Scientist: How does a nanobody grip a mostly helical surface where acidic and basic side chains lie among small hydrophobic patches? That is the problem at this site on a nucleotidyltransferase from Pseudomonadota.

The target sequence is: MAQQERFLLALQHFDKALARLHEVLAEPTETAIVRDALIQRFEFTFEAAWKAAYRWLRARGNDVDEEAAAVIPEAFARRLIADEKGWGDMRRFRNKTSHTYDEALAMQVAAFVRQDSVRLFEALLATLRERSA

The starting nanobody is: QVQLVESGGGSAQPGGSLRLSCAVSGSISNLYNVGWFRQAPGKQRELVARITPVDDRTNYADSVKGRFTISRDNGWNTVYLQSNSLKPEDSAVYYCNVVSFDRRTETVNNYWGQGTQVTVSS

Predicted structure:
Amino acid sequence: MAQQERFLLALQHFDKALARLHEVLAEPTETAIVRDALIQRFEFTFEAAWKAAYRWLRARGNDVDEEAAAVIPEAFARRLIADEKGWGDMRRFRNKTSHTYDEALAMQVAAFVRQDSVRLFEALLATLRERSA
Amino acid sequence: QVQLVESGGGSAQPGGSLRLSCAVSGSISNLYNVGWFRQAPGKQRELVARITPVDDRTNYADSVKGRFTISRDNGWNTVYLQSNSLKPEDSAVYYCNVVSFDRRTETVNNYWGQGTQVTVSS
């Protein structure tokens, strides 16, 4: 499979994941159930996002390791992202989320998703679309 | 500067049908969700149906599955809710909803119409 085809598929997955995150963001009341869904959609979108960046890098011959910790600095170096700290914060929150319910952490992550993550995902998606040729 | 205007509400008998329309005016970029919510007296506003423009995927509340159908025109200027087999518990104010992302301000915009009343009598 050509690397460009793998990139375009990954980009499509990222696009769909972000749209599904927006479905939960549209809920008028943030109940505990909505907050849990928001965190799950954030996790899925974060994974899809950095994997799309990974496939873009691979399609350009970059031999970066397939892991968020390796891809994020390289995406910043290649100007796919402008806010390396924000992406690092997302990775740290992704690592802290757990299957065990912890409402304080869940509220903190949900606030971060609403305030910062959507902006960061949107910026990467727009950049990858511009560079998809 | 987006405006949403619902129409098509009114009274129906149980088992009847209503077709709700939402006229979407103004310039919308990066459209993420279009759908319908409803609110009955004393209850929280709840999702009825949603379309996700990226892949035309639809979602329905369990209470309306098989009875309601969301659709849209090709330009997303009008969104419809075909509401069949109506029940008294479907009585509510129905709101059109649009979610978009404004890249200039880097904000999510969550637009709501003023609502249209649906009343199903027995």
């Amino acid at each position: 499979m050509a690397q460009q085809e793998r990139f375009l598929l990954a980009l499509q997955h990222f696009d769909k994941a972000l749209a599904r995150l927006h479905e939960v963001l549209a809920e008028p009341t943030e109940t505990a159930i909505v907050r849990d869904a928001l965190i799950q959609r954030f996790e899925f979108t974060f994974e899809a996002a950095w994997k799309a960046a990974y496939r873009w890098l691979r399609a350009r011959g970059n031999d970066v390791d397939e892991e968020a910790a390796a891809v994020i600095p390289e995406a910043f170096a290649r100007r796919l992202i402008a806010d390396e700290k924000g992406w690092g914060d997302m990775r740290r929150f992704r690592n802290k989320t757990s299957h065990t319910y912890d409402e304080a952490l869940a509220m903190q992550v949900a606030a971060f998703v609403r305030q910062d993550s959507v902006r960061l995902f949107e910026a990467l998606l727009a950049t990858l679309r511009e560079r998809s040729a | 500067q987006v405006q949403l205007v619902e129409s098509g509400g009114g009274s129906a008998q149980p088992g009847g049908s209503l077709r709700l329309s939402c006229a979407v005016s103004g310039s919308i970029s990066n459209l993420y969700n279009v759908g319908w919510f409803r609110q009955a007296p004393g209850k929280q506003r709840e999702l009825v149906a949603r379309i996700t423009p990226v892949d035309d995927r639809t979602n329905y509340a369990d209470s309306v599955k098989g009875r309601f159908t969301i659709s849209r025109d090709n330009g997303w200027n009008t969104v419809y809710l075909q509401s069949n087999s109506l029940k008294p518990e479907d009585s509510a104010v129905y709101y059109c909803n649009v979610v978009s992302f404004d890249r200039r301000t880097e904000t999510v915009n969550n637009y709501w119409g003023q609502g249209t009343q649906v009343t199903v009598s027995s």

Colleague: It has to match shape and charge together. Every structure and binding effect we discuss comes from computation, not experiment. Residues are numbered sequentially along each chain, without an antibody numbering scheme.

Scientist: How should the Glu106 to Gln mutant, in CDR3, rank against the starting design?

Colleague: Far below it in predicted binding. Glu106 rests against target Arg119, whereas the mutant cannot be placed reliably on the target. Glutamine is similar in size but neutral, so the negative charge may matter beside that arginine.

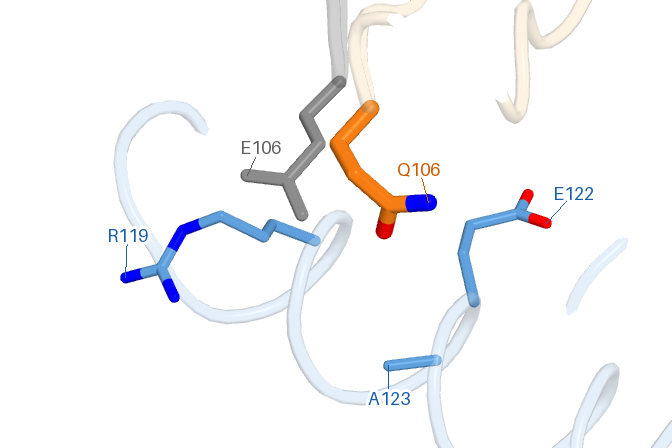
Glu106 to Gln is overlaid on the earlier pose near target Arg119 and Glu122, with the old side chain gray, the new one orange and target residues blue. Only one of the repeated predictions is pictured each time, with dashes for its possible hydrogen bonds; the text follows the consensus of the predictions, so the two can differ.

Scientist: What does Tyr32 to Lys in CDR1 do to binding?

Colleague: Improvement, predicted to be large, so this becomes the working design. Tyrosine lies against target Leu18, Ala19, His22 and Glu122, hydrogen-bonding to the last. Lysine keeps the His22 contact and forms a salt bridge with Glu122, while binder Phe101 gains contact with target Arg119. Pairing the charges seems to outweigh the lost aromatic packing.

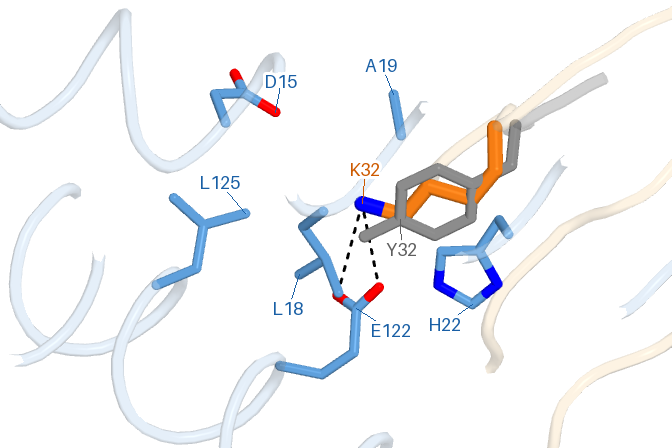
Tyr32 to Lys is shown with target Leu18, Ala19, His22 and Glu122.

Scientist: After Phe101 to Met in CDR3, how well does the nanobody bind?

Colleague: Much less well, by prediction. The ring sits against target Val118, Arg119 and Glu122, and with methionine no dependable binding arrangement emerges. A flexible hydrophobic chain may be a poor substitute for that flat surface.

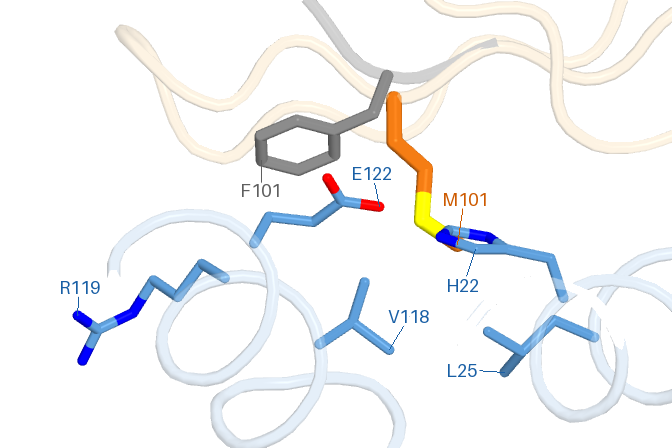
Phe101 to Met is overlaid on the earlier pose near target Val118, Arg119 and Glu122.

Scientist: Can I order Arg50 to Tyr, in CDR2, without worrying about losing binding?

Colleague: No, binding is expected to drop sharply. Arg50 lies along target Glu23, hydrogen-bonds to its backbone and forms a salt bridge with target Glu27. Tyrosine cannot supply that positive charge, which may be why the mutant's placement is uncertain.

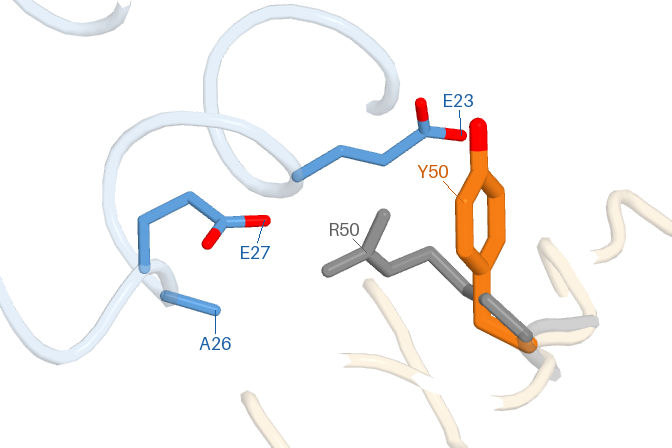
Arg50 to Tyr is overlaid on the earlier pose near target Glu23, Ala26 and Glu27.

Scientist: Where does Pro53 to Val, also in CDR2, rank against the working design?

Colleague: Above it in predicted binding, so Val53 is carried forward with Lys32. Neither proline nor valine touches the target consistently, but binder Val54 now reaches target Ala19, and binder Val108 reaches target Val118. Replacing proline may let the loop settle differently, an indirect effect.

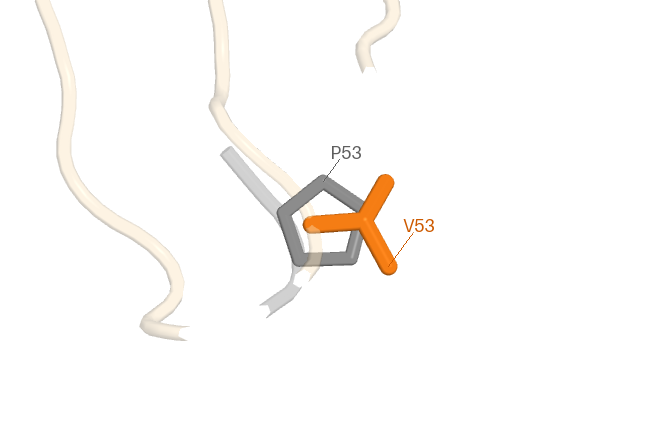
Pro53 to Val is shown with no target residue close enough to draw.

Scientist: What is the verdict on Phe101 to Tyr?

Colleague: Decline, and a steep one as modelled. Phenylalanine's fit against target Val118, Arg119 and Glu122 gives way to an unresolved complex. Since the ring is retained, the added hydroxyl may be too bulky or too costly to bury.

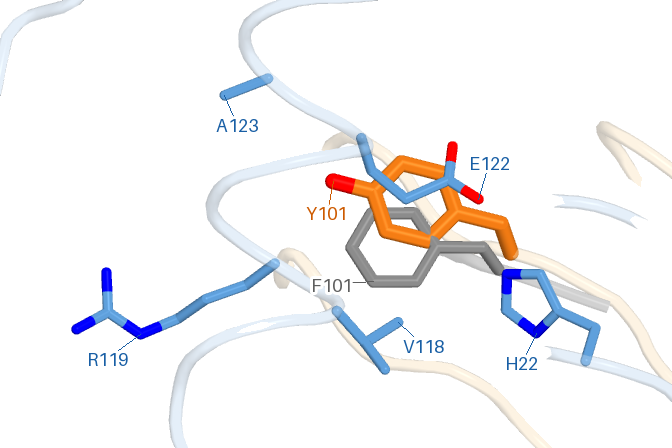
Phe101 to Tyr is overlaid on the earlier pose near target Val118, Arg119, Glu122 and Ala123.

Scientist: How well does it bind after Phe101 to Ser?

Colleague: Far less well than the working design, the prediction says. Small, polar serine presumably cannot cover target Val118, Arg119 and Glu122, and no reliable pose appears. Together with methionine and tyrosine, it suggests that this patch needs phenylalanine's particular shape and nonpolar character.

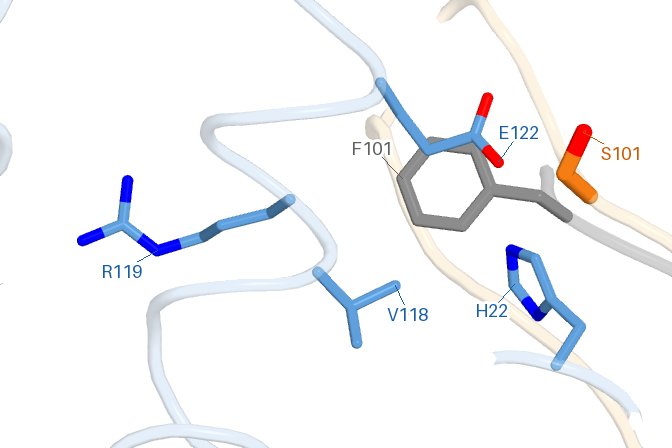
Phe101 to Ser is overlaid on the earlier pose near target His22, Val118, Arg119 and Glu122.

Scientist: Could I make Thr52 to Asn in CDR2 and keep binding intact?

Colleague: No, a large loss is predicted. Threonine hydrogen-bonds to target Glu23, while asparagine only grazes target Ala19, Arg20 and Glu23. Binder framework residue Arg45 also loses contact with target Pro28. Both threonine and asparagine are polar, so the exact placement of the hydroxyl probably matters.

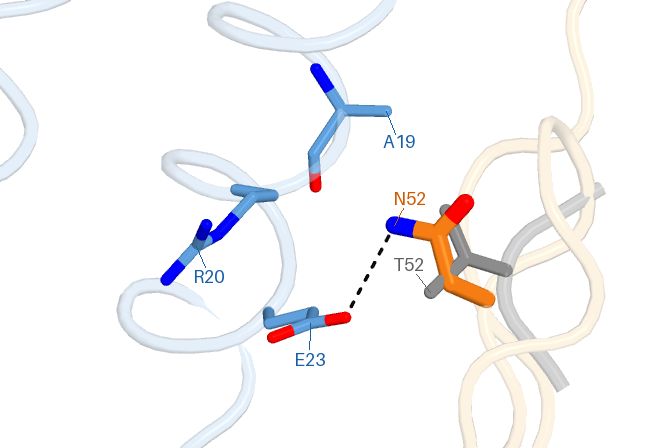
Thr52 to Asn is shown with target Ala19, Arg20 and Glu23.

Scientist: How should I rank Asn110 to His, in CDR3?

Colleague: Far below the working design in computed binding. Asn110 only brushes target Leu25 and Ala26, yet the mutant has no trustworthy placement. The ring might crowd that spot, but such light contacts don't explain so large an effect.

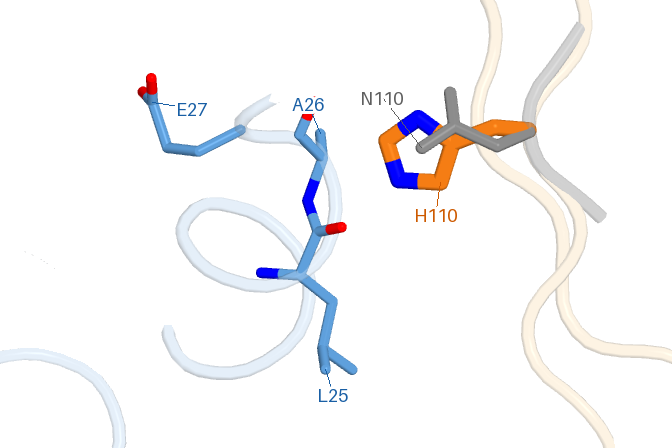
Asn110 to His is overlaid on the earlier pose near target Leu25, Ala26 and Glu27.

Scientist: Give me a verdict on the effect of Lys32 to Arg.

Colleague: None, or nearly none, in predicted binding, so Lys32 stays. Arginine keeps the contact with target His22 and the salt bridge to Glu122, and adds a bridge to target Asp15. Binder Asn30 gains a hydrogen bond to Glu122, and binder Val108 meets His22. The shared positive charge seems to be what counts, as the extra contacts bring no clear benefit.

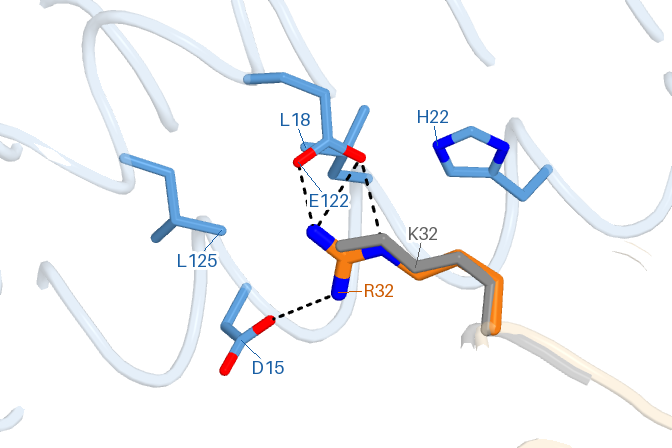
Lys32 to Arg is shown with target Asp15, His22 and Glu122.

Scientist: After Asn33 to Asp in CDR1, how well does it bind?

Colleague: It is expected to bind much more weakly. In the working design Asn33 lightly touches target Ala19, His22, Glu23 and Ala26, and with aspartate the complex is poorly defined. A plausible cause is the new negative charge near Glu23.

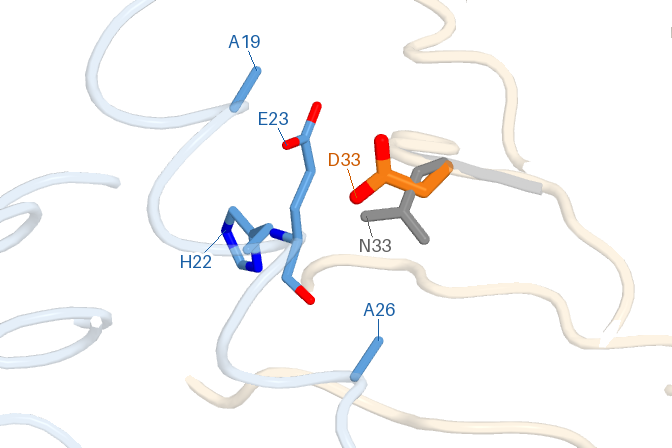
Asn33 to Asp is overlaid on the earlier pose near target Ala19, His22, Glu23 and Ala26.

Scientist: Can I order Arg103 to Lys, in CDR3, without risking binding?

Colleague: No, predicted binding falls a long way. Arginine leans on target Ala126, close to the similarly charged target Arg129. Lysine instead forms a salt bridge with target Glu130, while binder Phe101 loses contact with target Val118. That lost packing may cost more than the bridge returns.

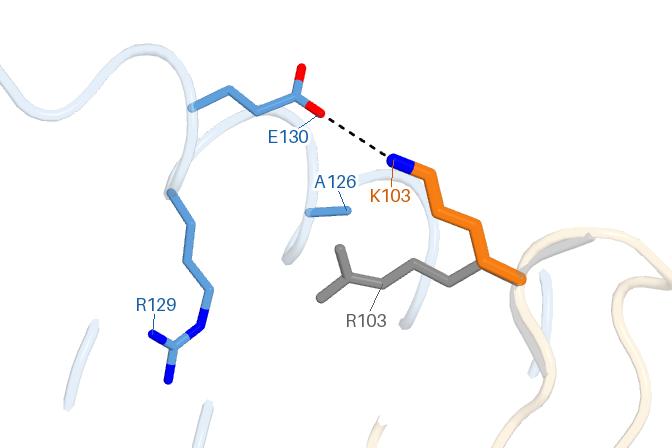
Arg103 to Lys is shown with target Ala126, Arg129 and Glu130.

Scientist: Where does Arg50 to Ser stand against the working design?

Colleague: Far below it in modelled binding. Serine hydrogen-bonds to target Glu23 but lacks the bridge to target Glu27. Its CDR2 neighbours suffer too: Thr52 loses its hydrogen bond to target Glu23, Val54 its contact with target Ala19, and Asp55 its salt bridge with target Arg20. With the tyrosine result, this suggests that arginine's charge and reach anchor the loop.

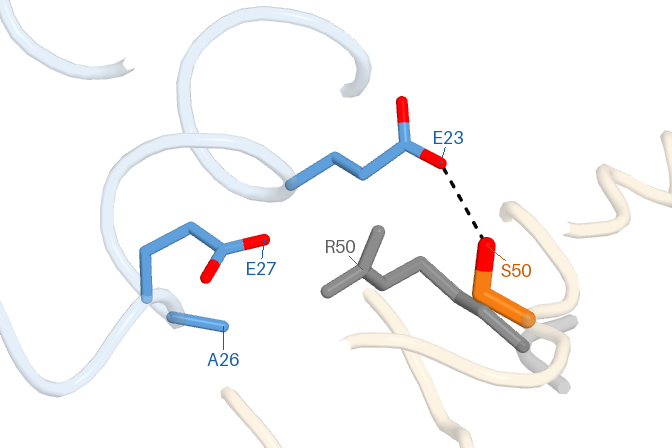
Arg50 to Ser is shown with target Glu23, Ala26 and Glu27.

Scientist: What follows from Val99 to His in CDR3?

Colleague: Improvement in predicted binding, and His99 joins the working design. Valine touches only target Ala26. Histidine keeps that contact, extends to target Leu25 and His22, and hydrogen-bonds to His22, so it probably fills the space better. Binder Asn30 also gains a hydrogen bond to target Glu122, though binder Arg57 loses its bridge to target Glu23 and binder Val108 leaves target Val118.

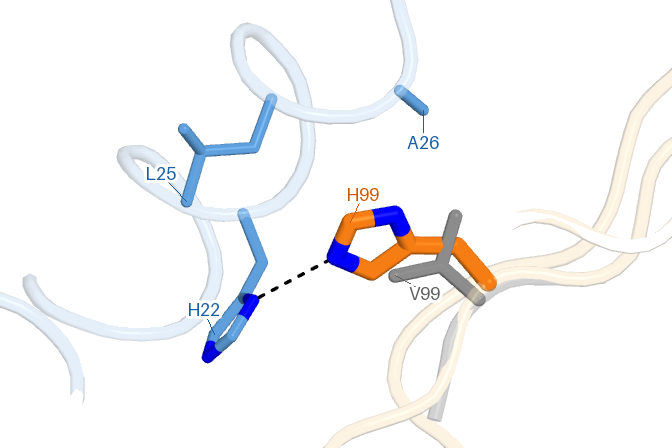
Val99 to His is shown with target His22, Leu25 and Ala26.

Scientist: How well does it bind with Arg57 to Val in CDR2?

Colleague: About as well as before, by prediction, and Arg57 stays. Arginine lies against target Arg20 despite their like charges, whereas valine hardly reaches it. Reduced repulsion may offset the lost packing.

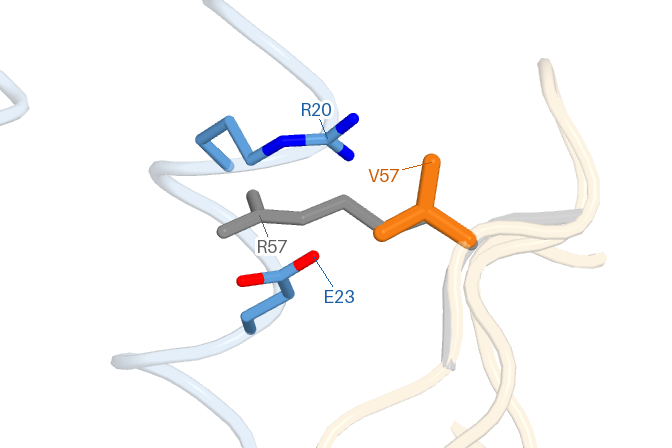
Arg57 to Val is shown with target Arg20 and Glu23.

Scientist: Is the Asn110 to Asp mutation safe for binding?

Colleague: No, a severe drop is expected. In the current working design Asn110 hydrogen-bonds to the backbone of target Leu25, and the mutant finds no convincing pose. Aspartate lacks the amide's hydrogen-bond donor. Since histidine also fares badly, both the size and the chemistry of asparagine may matter.

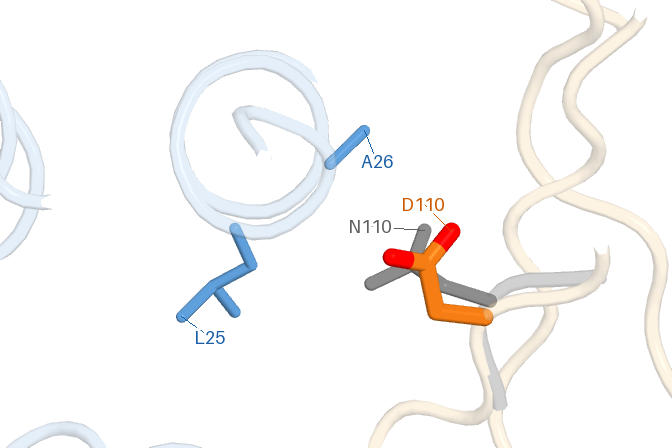
Asn110 to Asp is overlaid on the earlier pose near target Leu25 and Ala26.

Scientist: Which design comes out best overall?

Colleague: The one combining Tyr32 to Lys, Pro53 to Val and Val99 to His. It is predicted to bind far better than the start, with a confidently modelled interface.

Its sequence is: QVQLVESGGGSAQPGGSLRLSCAVSGSISNLKNVGWFRQAPGKQRELVARITVVDDRTNYADSVKGRFTISRDNGWNTVYLQSNSLKPEDSAVYYCNVHSFDRRTETVNNYWGQGTQVTVSS

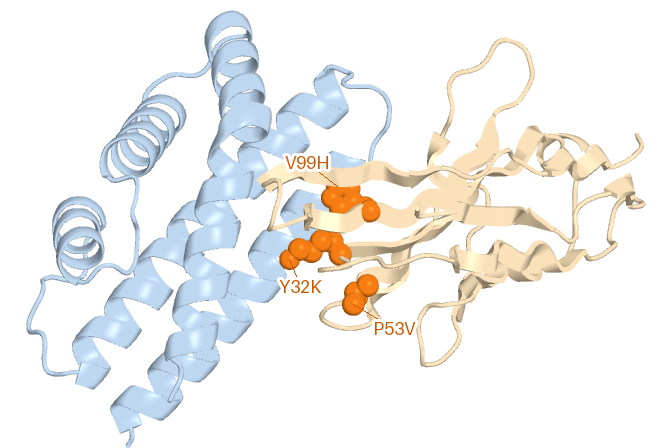
The whole final complex shows the target in pale blue and the binder in pale orange, with Lys32, Val53 and His99 as orange spheres.

Scientist: So what does this target want from a binder?

Colleague: The predictions favor positive side chains facing its acids: lysine or arginine at binder position 32 for target Glu122, and Arg50 for target Glu23 and Glu27. They favor Thr52's hydroxyl beside target Glu23, Phe101's plain ring against target Val118, Arg119 and Glu122, His99 against target His22, Leu25 and Ala26, and Asn110's amide at the backbone of target Leu25. On the binder, Val53 seems to help indirectly, Arg103 and Glu106 are worth keeping, and position 57 tolerates valine.

They argue against aspartate at binder positions 33 and 110, against removing the charge at 50 or 106, and against assuming that a similar side chain will do at 52, 101 or 103. An added salt bridge does not by itself improve predicted binding, so judge it alongside the packing it preserves or displaces.